The target was a DUF4402 domain-containing protein from Chryseobacterium, or possibly one domain of it: MKQFLFAAAGLFAFANVNAQTTGTVKLNVNLNPIQTIVVNGIEDVDLNYTSKADYENGVSSKKDNQLTIYSTGSYEVRVTSNTATISSGTKTMDVSSIQVIPTPGTGGQADATYTPQFLSGNEQTLVKSATGGVNKRITIEYKAAGLDTYIDNYIAGQTPTTYTANLTYSIVSK

The starting design was a 78-residue minibinder: SQAQLQELITLEIKEEQYQEYLQKVRERIRENQREMRRSGQDSQRARQRDAKDRRLERRALQKLQQVQQRIAIIERQL

The two are predicted to dock like this:
């Protein structure tokens, strides 16, 4: 009797000596992307040539906080014109004569790179950030050419003579 | 859904922008009216500025209402 109890106790003692007193669980944090750009287009951007100095020097219009972005991780903000040329009657204008100048808006992303670009029918990178952002605003200044570039673009009987570009802003994950 | 959440973020940004714009254009309208009363001047340019700003106010208010209606719809579905 003692030999069987001692042998049985040894087996149970050995089997239970290092019983599992801890447990593990896998915890997963699953991050999904968000990429959003909103353009404040409530007002048109008007570039008005009304004086000799305007034709010589060009004109500009600054739109404070025109873009707002929300981005998980690094991103680029890009601009394109729907067309490379725009027309009024028989006359045409190349959109590449119009410059788009980004700067940080209110609460904007100060550590991003802001690069002025001329408009194009192809995407141009305006803002590049190595980090994400929440409600980061971007101010856009629009400059149209001086040096009498448009002196021959007026059409008699059309006052004002208007050329319209439709711009698309995009955000791309990087 | 993920698409609904992304749309909601976009709409909330638009809502804030339209609210801020409405405050700015309404102050501009009040300031223009104060200037016209102070000077006694009621020029065609002053009337054109007032008419333009009131159109912009109506447009922004309509857009704000559309955004708020869409937000309410999405929030019921989430």
């Amino acid at each position: 009797m003692k030999q069987f109890l001692f042998a049985a106790a040894g087996l149970f003692a050995f089997a239970n000596v290092n019983a599992q007193t801890t447990g593990t669980v896998k915890l997963n944090v699953n991050l999904n992307p968000i990429q959003t750009i909103v353009v404040n287009g409530i007002e048109d951007v008007d570039l008005n040539y009304t004086s000799k100095a305007d034709y010589e020097n060009g004109v500009s219009s600054k739109k404070d906080n025109q873009l707002t972005i929300y981005s998980t991780g690094s991103y680029e903000v890009r601009v394109t014109s729907n067309t490379a040329t725009i027309s009024s009657g028989t006359k045409t204008m190349d959109v590449s004569s119009i410059q788009v100048i980004p700067t940080p808006g209110t609460g904007g992303q100060a550590d991003a790179t802001y690069t002025p670009q001329f408009l194009s029918g192809n995407e141009q990178t305006l803002v590049k950030s190595a980090t994400g952002g929440v409600n980061k605003r971007i101010t856009i200044e629009y400059k149209a050419a001086g040096l009498d570039t448009y002196i021959d673009n007026y059409i008699a009987g059309q006052t004002p003579t208007t050329y319209t570009a439709n711009l698309t802003y995009s955000i791309v994950s990087k | 859904s993920q698409a609904q959440l992304q749309e909601l973020i976009t709409l909330e940004i638009k809502e804030e922008q339209y609210q801020e714009y409405l405050q700015k254009v309404r102050e501009r309208i009040r300031e223009n009216q104060r200037e016209m009363r102070r000077s006694g001047q009621d020029s065609q340019r002053a009337r054109q500025r007032d008419a333009k700003d009131r159109r912009l106010e109506r447009r922004a208010l309509q857009k704000l209402q559309q955004v708020q209606q869409r937000i309410a719809i999405i929030e019921r579905q989430l």

The site combined target strand residues, including T36, V38, T68, Y70 and R137, with the loop residues P33, I34, I42 and E43. The binder's first helix ran along this surface. Its Q2 and Q6 hydrogen-bonded to the backbone of target P33, while I9, T10, I13 and K14 covered the patch from target I34 to Y70. Binder Q17 hydrogen-bonded to target T68, and binder E16 and E20 formed salt bridges with target R137. Farther along, binder Y21 and R28 joined L56, R59, A60 and K63 of the second helix around target I42 and E43.

All structures and outcomes here were computed, and statements about binding reflect predicted interface quality without experimental support.

The first variant, T10→H + Q17→E, was predicted to boost binding. Histidine kept threonine's contact with target T36 and V38 and added a hydrogen bond to T36. Glutamate stayed against target T68, trading glutamine's hydrogen bond for a salt bridge to the positively charged target R137, which lost its link to binder E16. Binder I13 also reached target Y70, and binder Y18 reached target N40. Either edit could have supplied the gain, and both passed into the current lead.

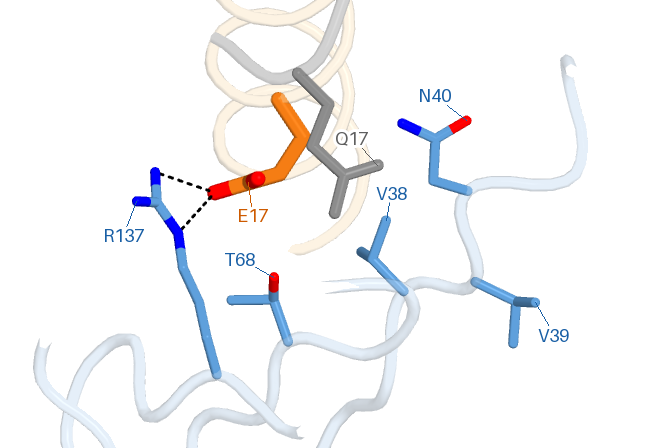
Binder Q17→E near target V38, N40, T68 and R137, with the old side chain gray, the new one orange and target residues blue. Only one of the repeated predictions is pictured each time, with dashes for its possible hydrogen bonds; the discussion ignores those that don't recur across predictions.

H10→A + A60→G came out behind in the prediction and was not kept. Alanine could not make histidine's hydrogen bond and only grazed target T36 and V38. Glycine removed the methyl group that had rested against target I42. Both edits shortened side chains at the interface, so a looser fit was a likely cause.

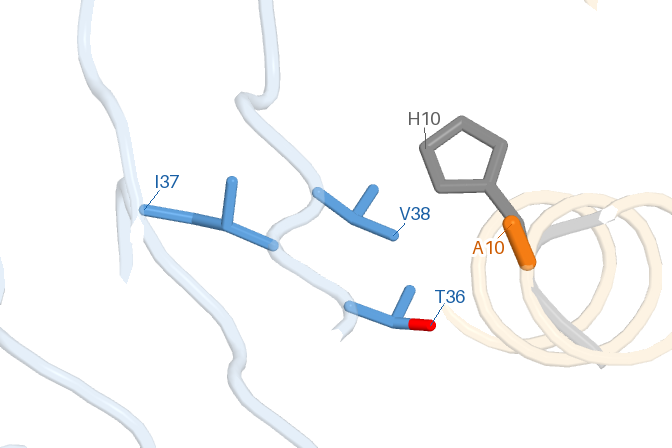
Binder H10→A beside target T36, I37 and V38.

E17→Q + K24→R was expected to hurt, and the current lead stood. Glutamine recovered its hydrogen bond to target T68 and touched target N40, but gave up the salt bridge to target R137. Neither lysine nor arginine at binder position 24 made lasting contact. Since glutamine and glutamate are almost the same size, the comparison suggested that the charge at position 17 mattered.

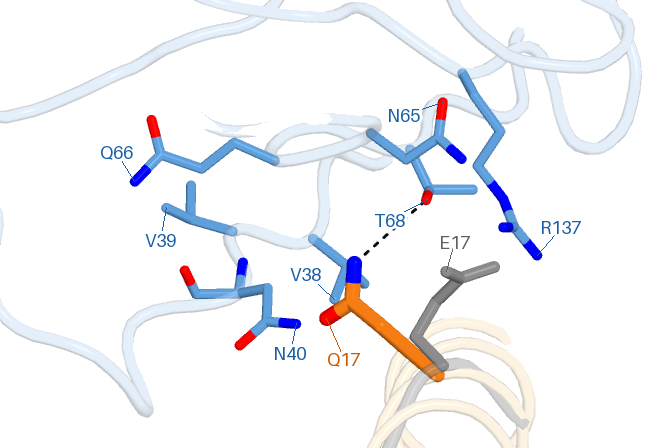
Binder E17→Q among target V38, N40, N65, T68 and R137.

H10→D + R59→E was predicted to diminish binding sharply. The short aspartate only brushed the target strand from T36 to V38, where histidine had fitted closely. Binder R59 had lain against target I42, hydrogen-bonded to its backbone and paired with target D44, and glutamate did none of this. Placing a negative charge near an acidic loop may have added to the cost. Both edits were dropped.

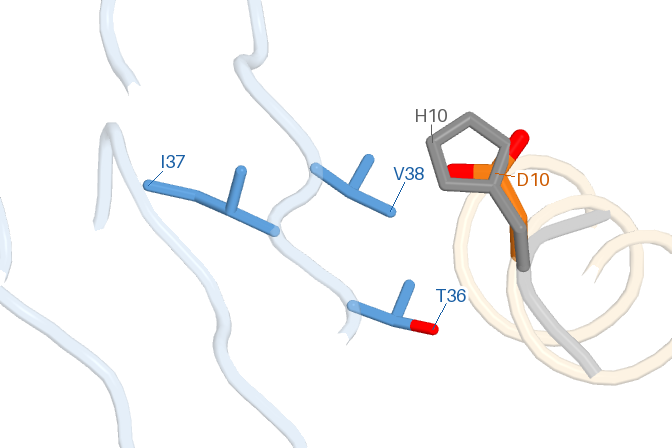
Binder H10→D with target T36, I37 and V38.

The prediction put Q2→S + E17→H + Y18→V + E20→G behind the current lead. Binder position 2 had little contact to lose, but replacing the two glutamates removed their salt bridges to target R137, and the new histidine lay against target V38 instead. Valine barely reached target I42, whereas tyrosine had covered both N40 and I42. With charge pairing and packing lost together, no single edit could be blamed.

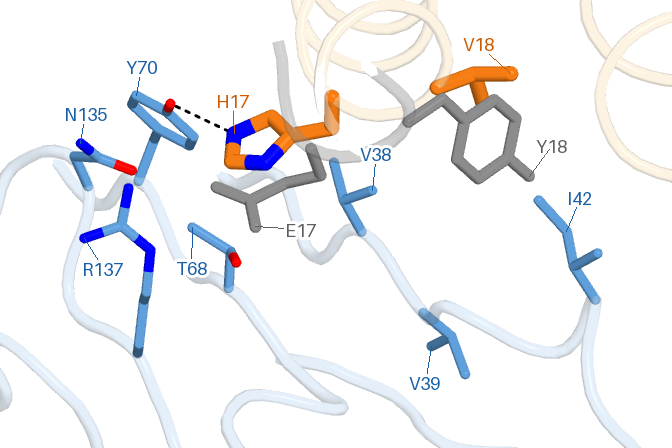
Binder E17→H + Y18→V near target V38, I42, T68 and R137.

E20→L + Y21→M was predicted to be damaging and was set aside. Leucine had no charge to offer target R137 and scarcely met it. Methionine maintained contact with target I42 but lost tyrosine's packing and hydrogen bond with target E43. Binder E16 picked up a salt bridge to target R137, apparently without making up the difference.

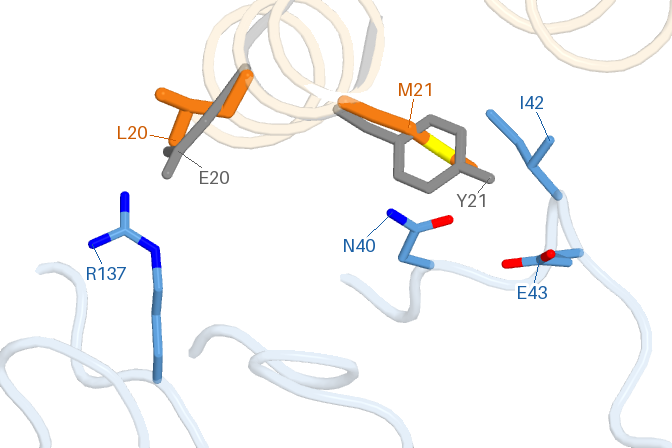
Binder E20→L + Y21→M with target N40, I42, E43 and R137.

Q2→S + E15→D + Y18→F + R58→Q came out ahead in the prediction and became the current lead. Phenylalanine lay against target N40 and I42 as tyrosine had, so those contacts did not need the hydroxyl. The other new side chains had no stable contact with the target. Elsewhere, binder K52 gained a salt bridge to target E43, while binder Y21 stopped packing against that residue. These small shifts did not clearly explain the gain.

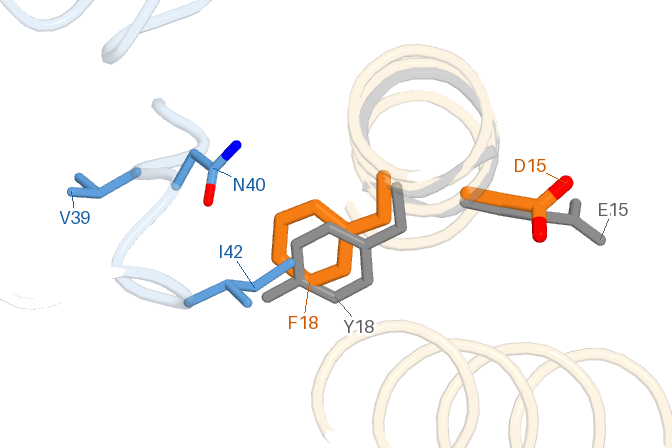
Binder Y18→F + E15→D, shown with target V39, N40 and I42.

Q6→M + E17→N + E20→Q + R59→F was expected to hurt badly, and none of it was retained. Methionine lost the hydrogen bond to the backbone of target P33. Phenylalanine still touched target I42 but could not bond to its backbone. The neutral amides at binder positions 17 and 20 gave up the salt bridges to target R137. New hydrophobic contacts from binder L5 and I9 seemed poor compensation for these polar interactions.

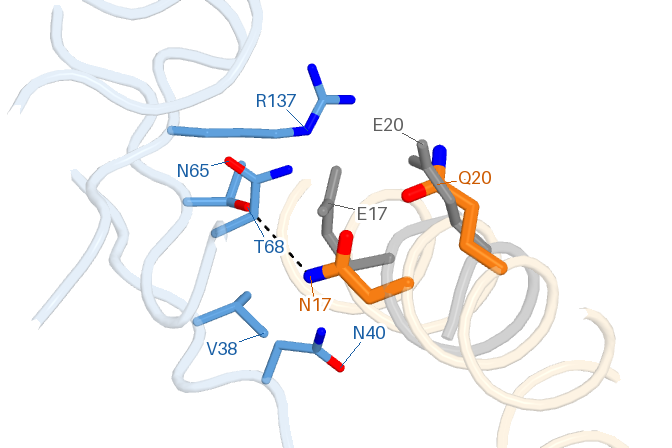
Binder E17→N + E20→Q near target N40, N65, T68 and R137.

E16→S + E17→Y + F18→W + K52→L fell far behind the current lead in the prediction. The variant could not be placed reliably on the target, so its new contacts were unknown. The edits removed the side chains that had paired binder position 17 with target R137 and position 52 with target E43. Bulkier rings at neighboring positions may also have crowded the interface.

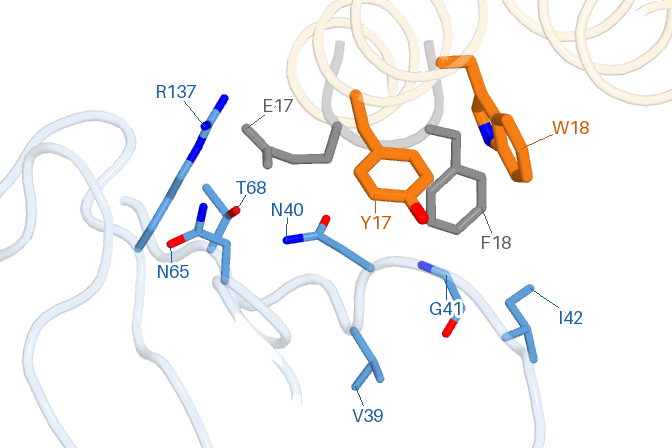
Binder E17→Y + F18→W with target N40, I42, T68 and R137.

I13→D + E17→K + L56→G + K63→R was predicted to be severely damaging and was discarded. No trustworthy bound arrangement emerged, but the old contacts suggested reasons. Binder I13 had nestled among target V38, T68 and Y70, where a charged aspartate would be costly to bury. Lysine at position 17 would face the like charge of target R137, and glycine removed the leucine side chain that had leaned on target E43.

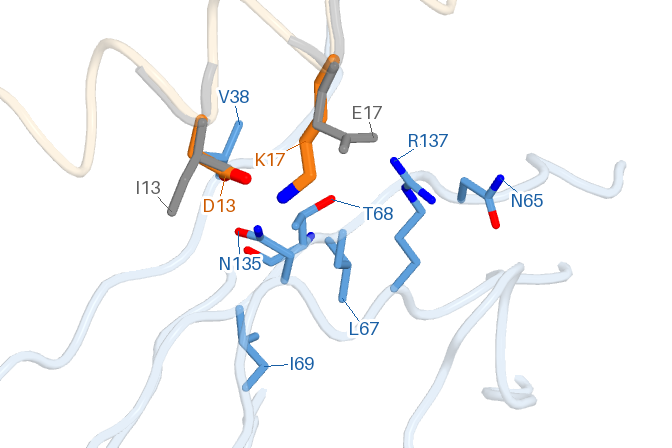
Binder I13→D + E17→K, overlaid on the earlier design's pose, near target V38, T68, N135 and R137.

For Q6→V + L56→E, binding was predicted to diminish greatly, so the current lead remained. Here too the binder's placement was uncertain. Valine's side chain could not donate glutamine's hydrogen bond to the backbone of target P33. Glutamate would put a negative charge where leucine had touched target E43, plausibly causing repulsion.

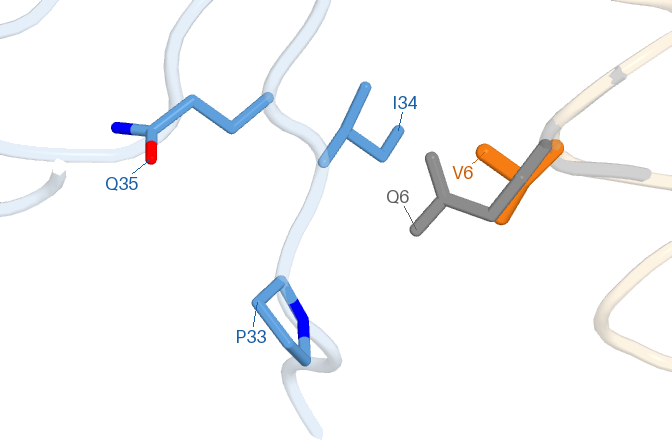
Binder Q6→V, superimposed on the earlier design's pose, beside target P33, I34 and Q35.

I9→G + H10→L + E16→N + E20→Q was expected to hurt and was not adopted. Glycine lost isoleucine's hydrophobic contact with target I34. Leucine still met target T36, but without histidine's hydrogen bond or its contact with target V38. The amides at binder positions 16 and 20 only skimmed target R137. Binder Q6 also lost its backbone hydrogen bond, suggesting that this end of the helix had loosened.

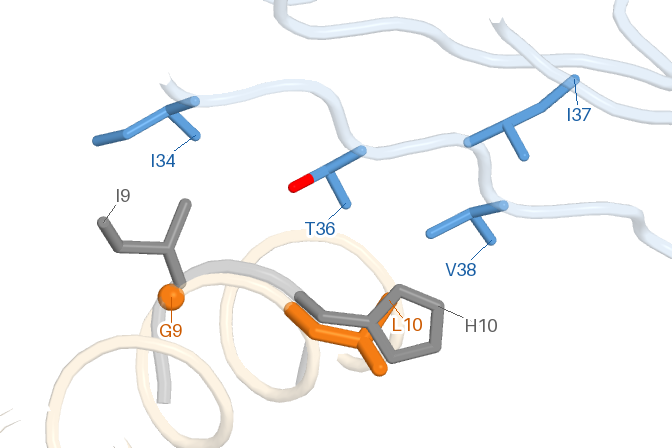
Binder I9→G + H10→L with target I34, T36, I37 and V38.

E20→F + K52→Y was predicted to be tolerated, finishing about level with the current lead, which stayed in place. The salt bridges from both positions disappeared, and tyrosine hardly touched target E43. Phenylalanine, however, lay against target T106 and R137, and binder E16 gained a hydrogen bond to target N135. An aromatic ring can sit favorably against arginine, which may have offset the lost charge pairing.

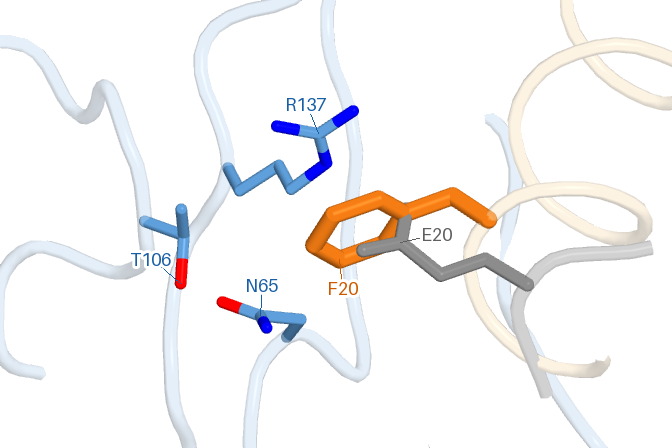
Binder E20→F near target N65, T106 and R137.

Q6→L + H10→F came out far behind in the prediction and was rejected. With no dependable placement on the target, its contacts could not be read. Neither hydrophobic side chain could reproduce the old hydrogen bonds, from glutamine to the backbone of target P33 and from histidine to target T36. Losing both may have unseated this end of the helix.

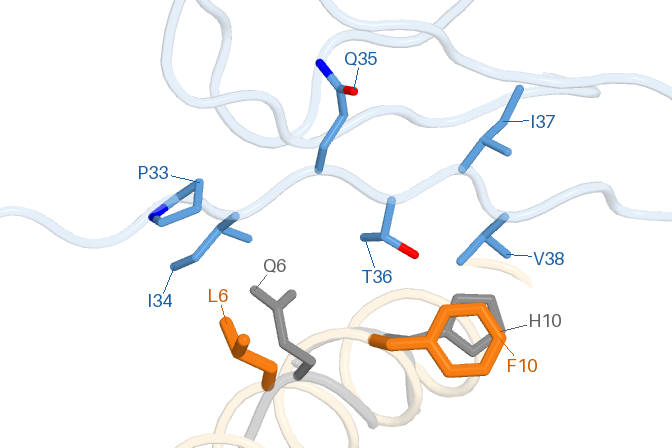
Binder Q6→L + H10→F, overlaid on the earlier design's pose, beside target P33, I34, T36 and V38.

Y21→F + A60→T was predicted to be advantageous, and both edits entered the current lead. Phenylalanine gave up tyrosine's hydrogen bond to target E43 but touched target N40 as well as I42. Threonine kept alanine's contact with target I42 using a larger side chain. Binder R28 now paired with target E43, binder K52 switched to target D46, and binder I13 reached target N135. A closer fit around the loop may have helped, though the edits' separate shares were unknown.

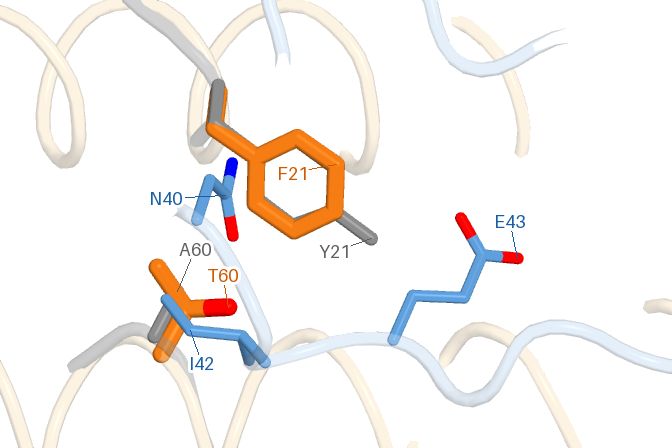
Binder Y21→F + A60→T with target N40, I42 and E43.

Q6→N + F21→Y was predicted to diminish binding steeply and was not kept. Asparagine, one carbon shorter than glutamine, bonded to the backbone of target Q35 instead of P33. Tyrosine regained its hydrogen bond to target E43 but left N40. Binder I13 lost target Y70 and N135, and binder E17 lost target T68, suggesting that the helix had settled less favorably despite some new contacts.

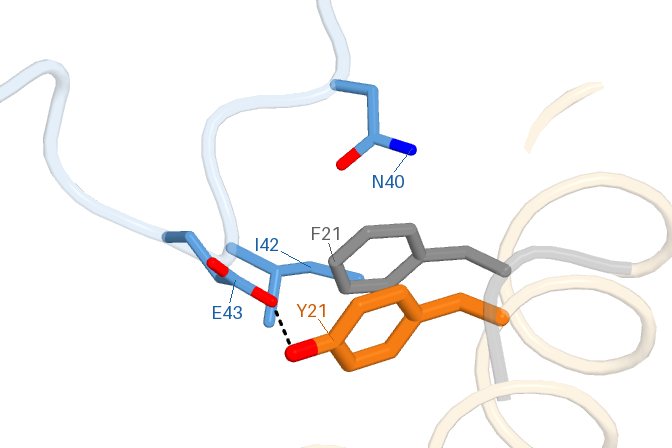
Binder F21→Y beside target N40, I42 and E43.

E17→N + F21→Y was expected to hurt greatly, leaving the current lead unchanged. Asparagine hydrogen-bonded to target T68 and R137 but, being neutral, formed no salt bridge. Tyrosine again exchanged contact with target N40 for a hydrogen bond to E43, while binder I13 lost target Y70 and N135 and binder F18 lost target N40. The added hydrogen bonds apparently could not replace the charge pairing and packing.

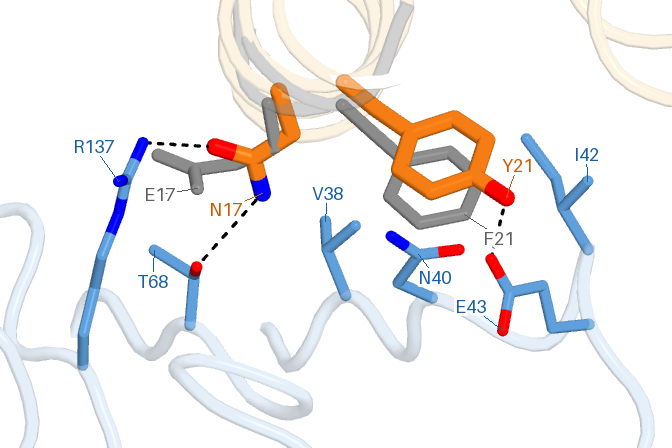
Binder E17→N + F21→Y near target N40, I42, E43, T68 and R137.

The best design overall carried Q2→S + T10→H + E15→D + Q17→E + Y18→F + Y21→F + R58→Q + A60→T. It came out far ahead of the start in the prediction, with a confidently modelled interface.

Its sequence was: SSAQLQELIHLEIKDEEFQEFLQKVRERIRENQREMRRSGQDSQRARQRDAKDRRLEQRTLQKLQQVQQRIAIIERQL

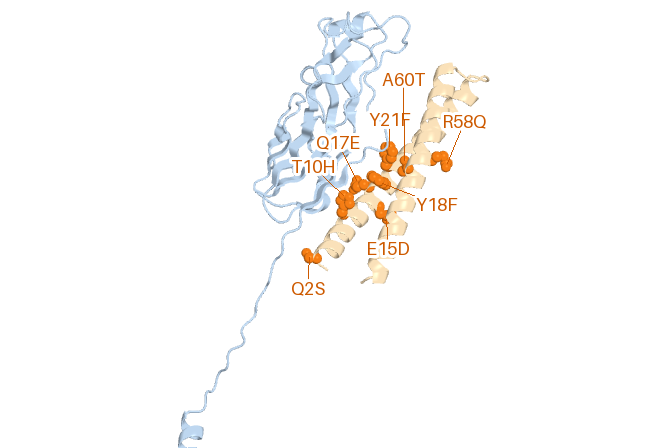
The whole final complex, with the target pale blue, the binder pale orange and the side chains that differ from the start as orange spheres.

Along the target's strands, the predictions favored a helix that mixed hydrophobic packing with well-placed polar groups. Binder Q6 reached the backbone of target P33, and binder H10 bonded to target T36 while covering V38. Isoleucines at binder positions 9 and 13 covered target I34 and the V38, T68 and Y70 patch. The clearest preference was for glutamate at binder position 17, opposite target R137, since every variant that replaced it fell behind. Binder position 20 also suited glutamate, though phenylalanine was tolerated in one variant.

Around the target's N40 to D46 loop, the predictions favored phenylalanines at binder positions 18 and 21, with L56, R59 and T60 closing around target I42 and the positive R28 and K52 facing target E43 and D46. They disfavored variants that added negative charge near this acidic loop or at binder positions 10 and 13, made positions 6 and 10 hydrophobic, or cut contacting side chains back to glycine or alanine. Because the edits always came in groups, each preference for a single position remained an inference.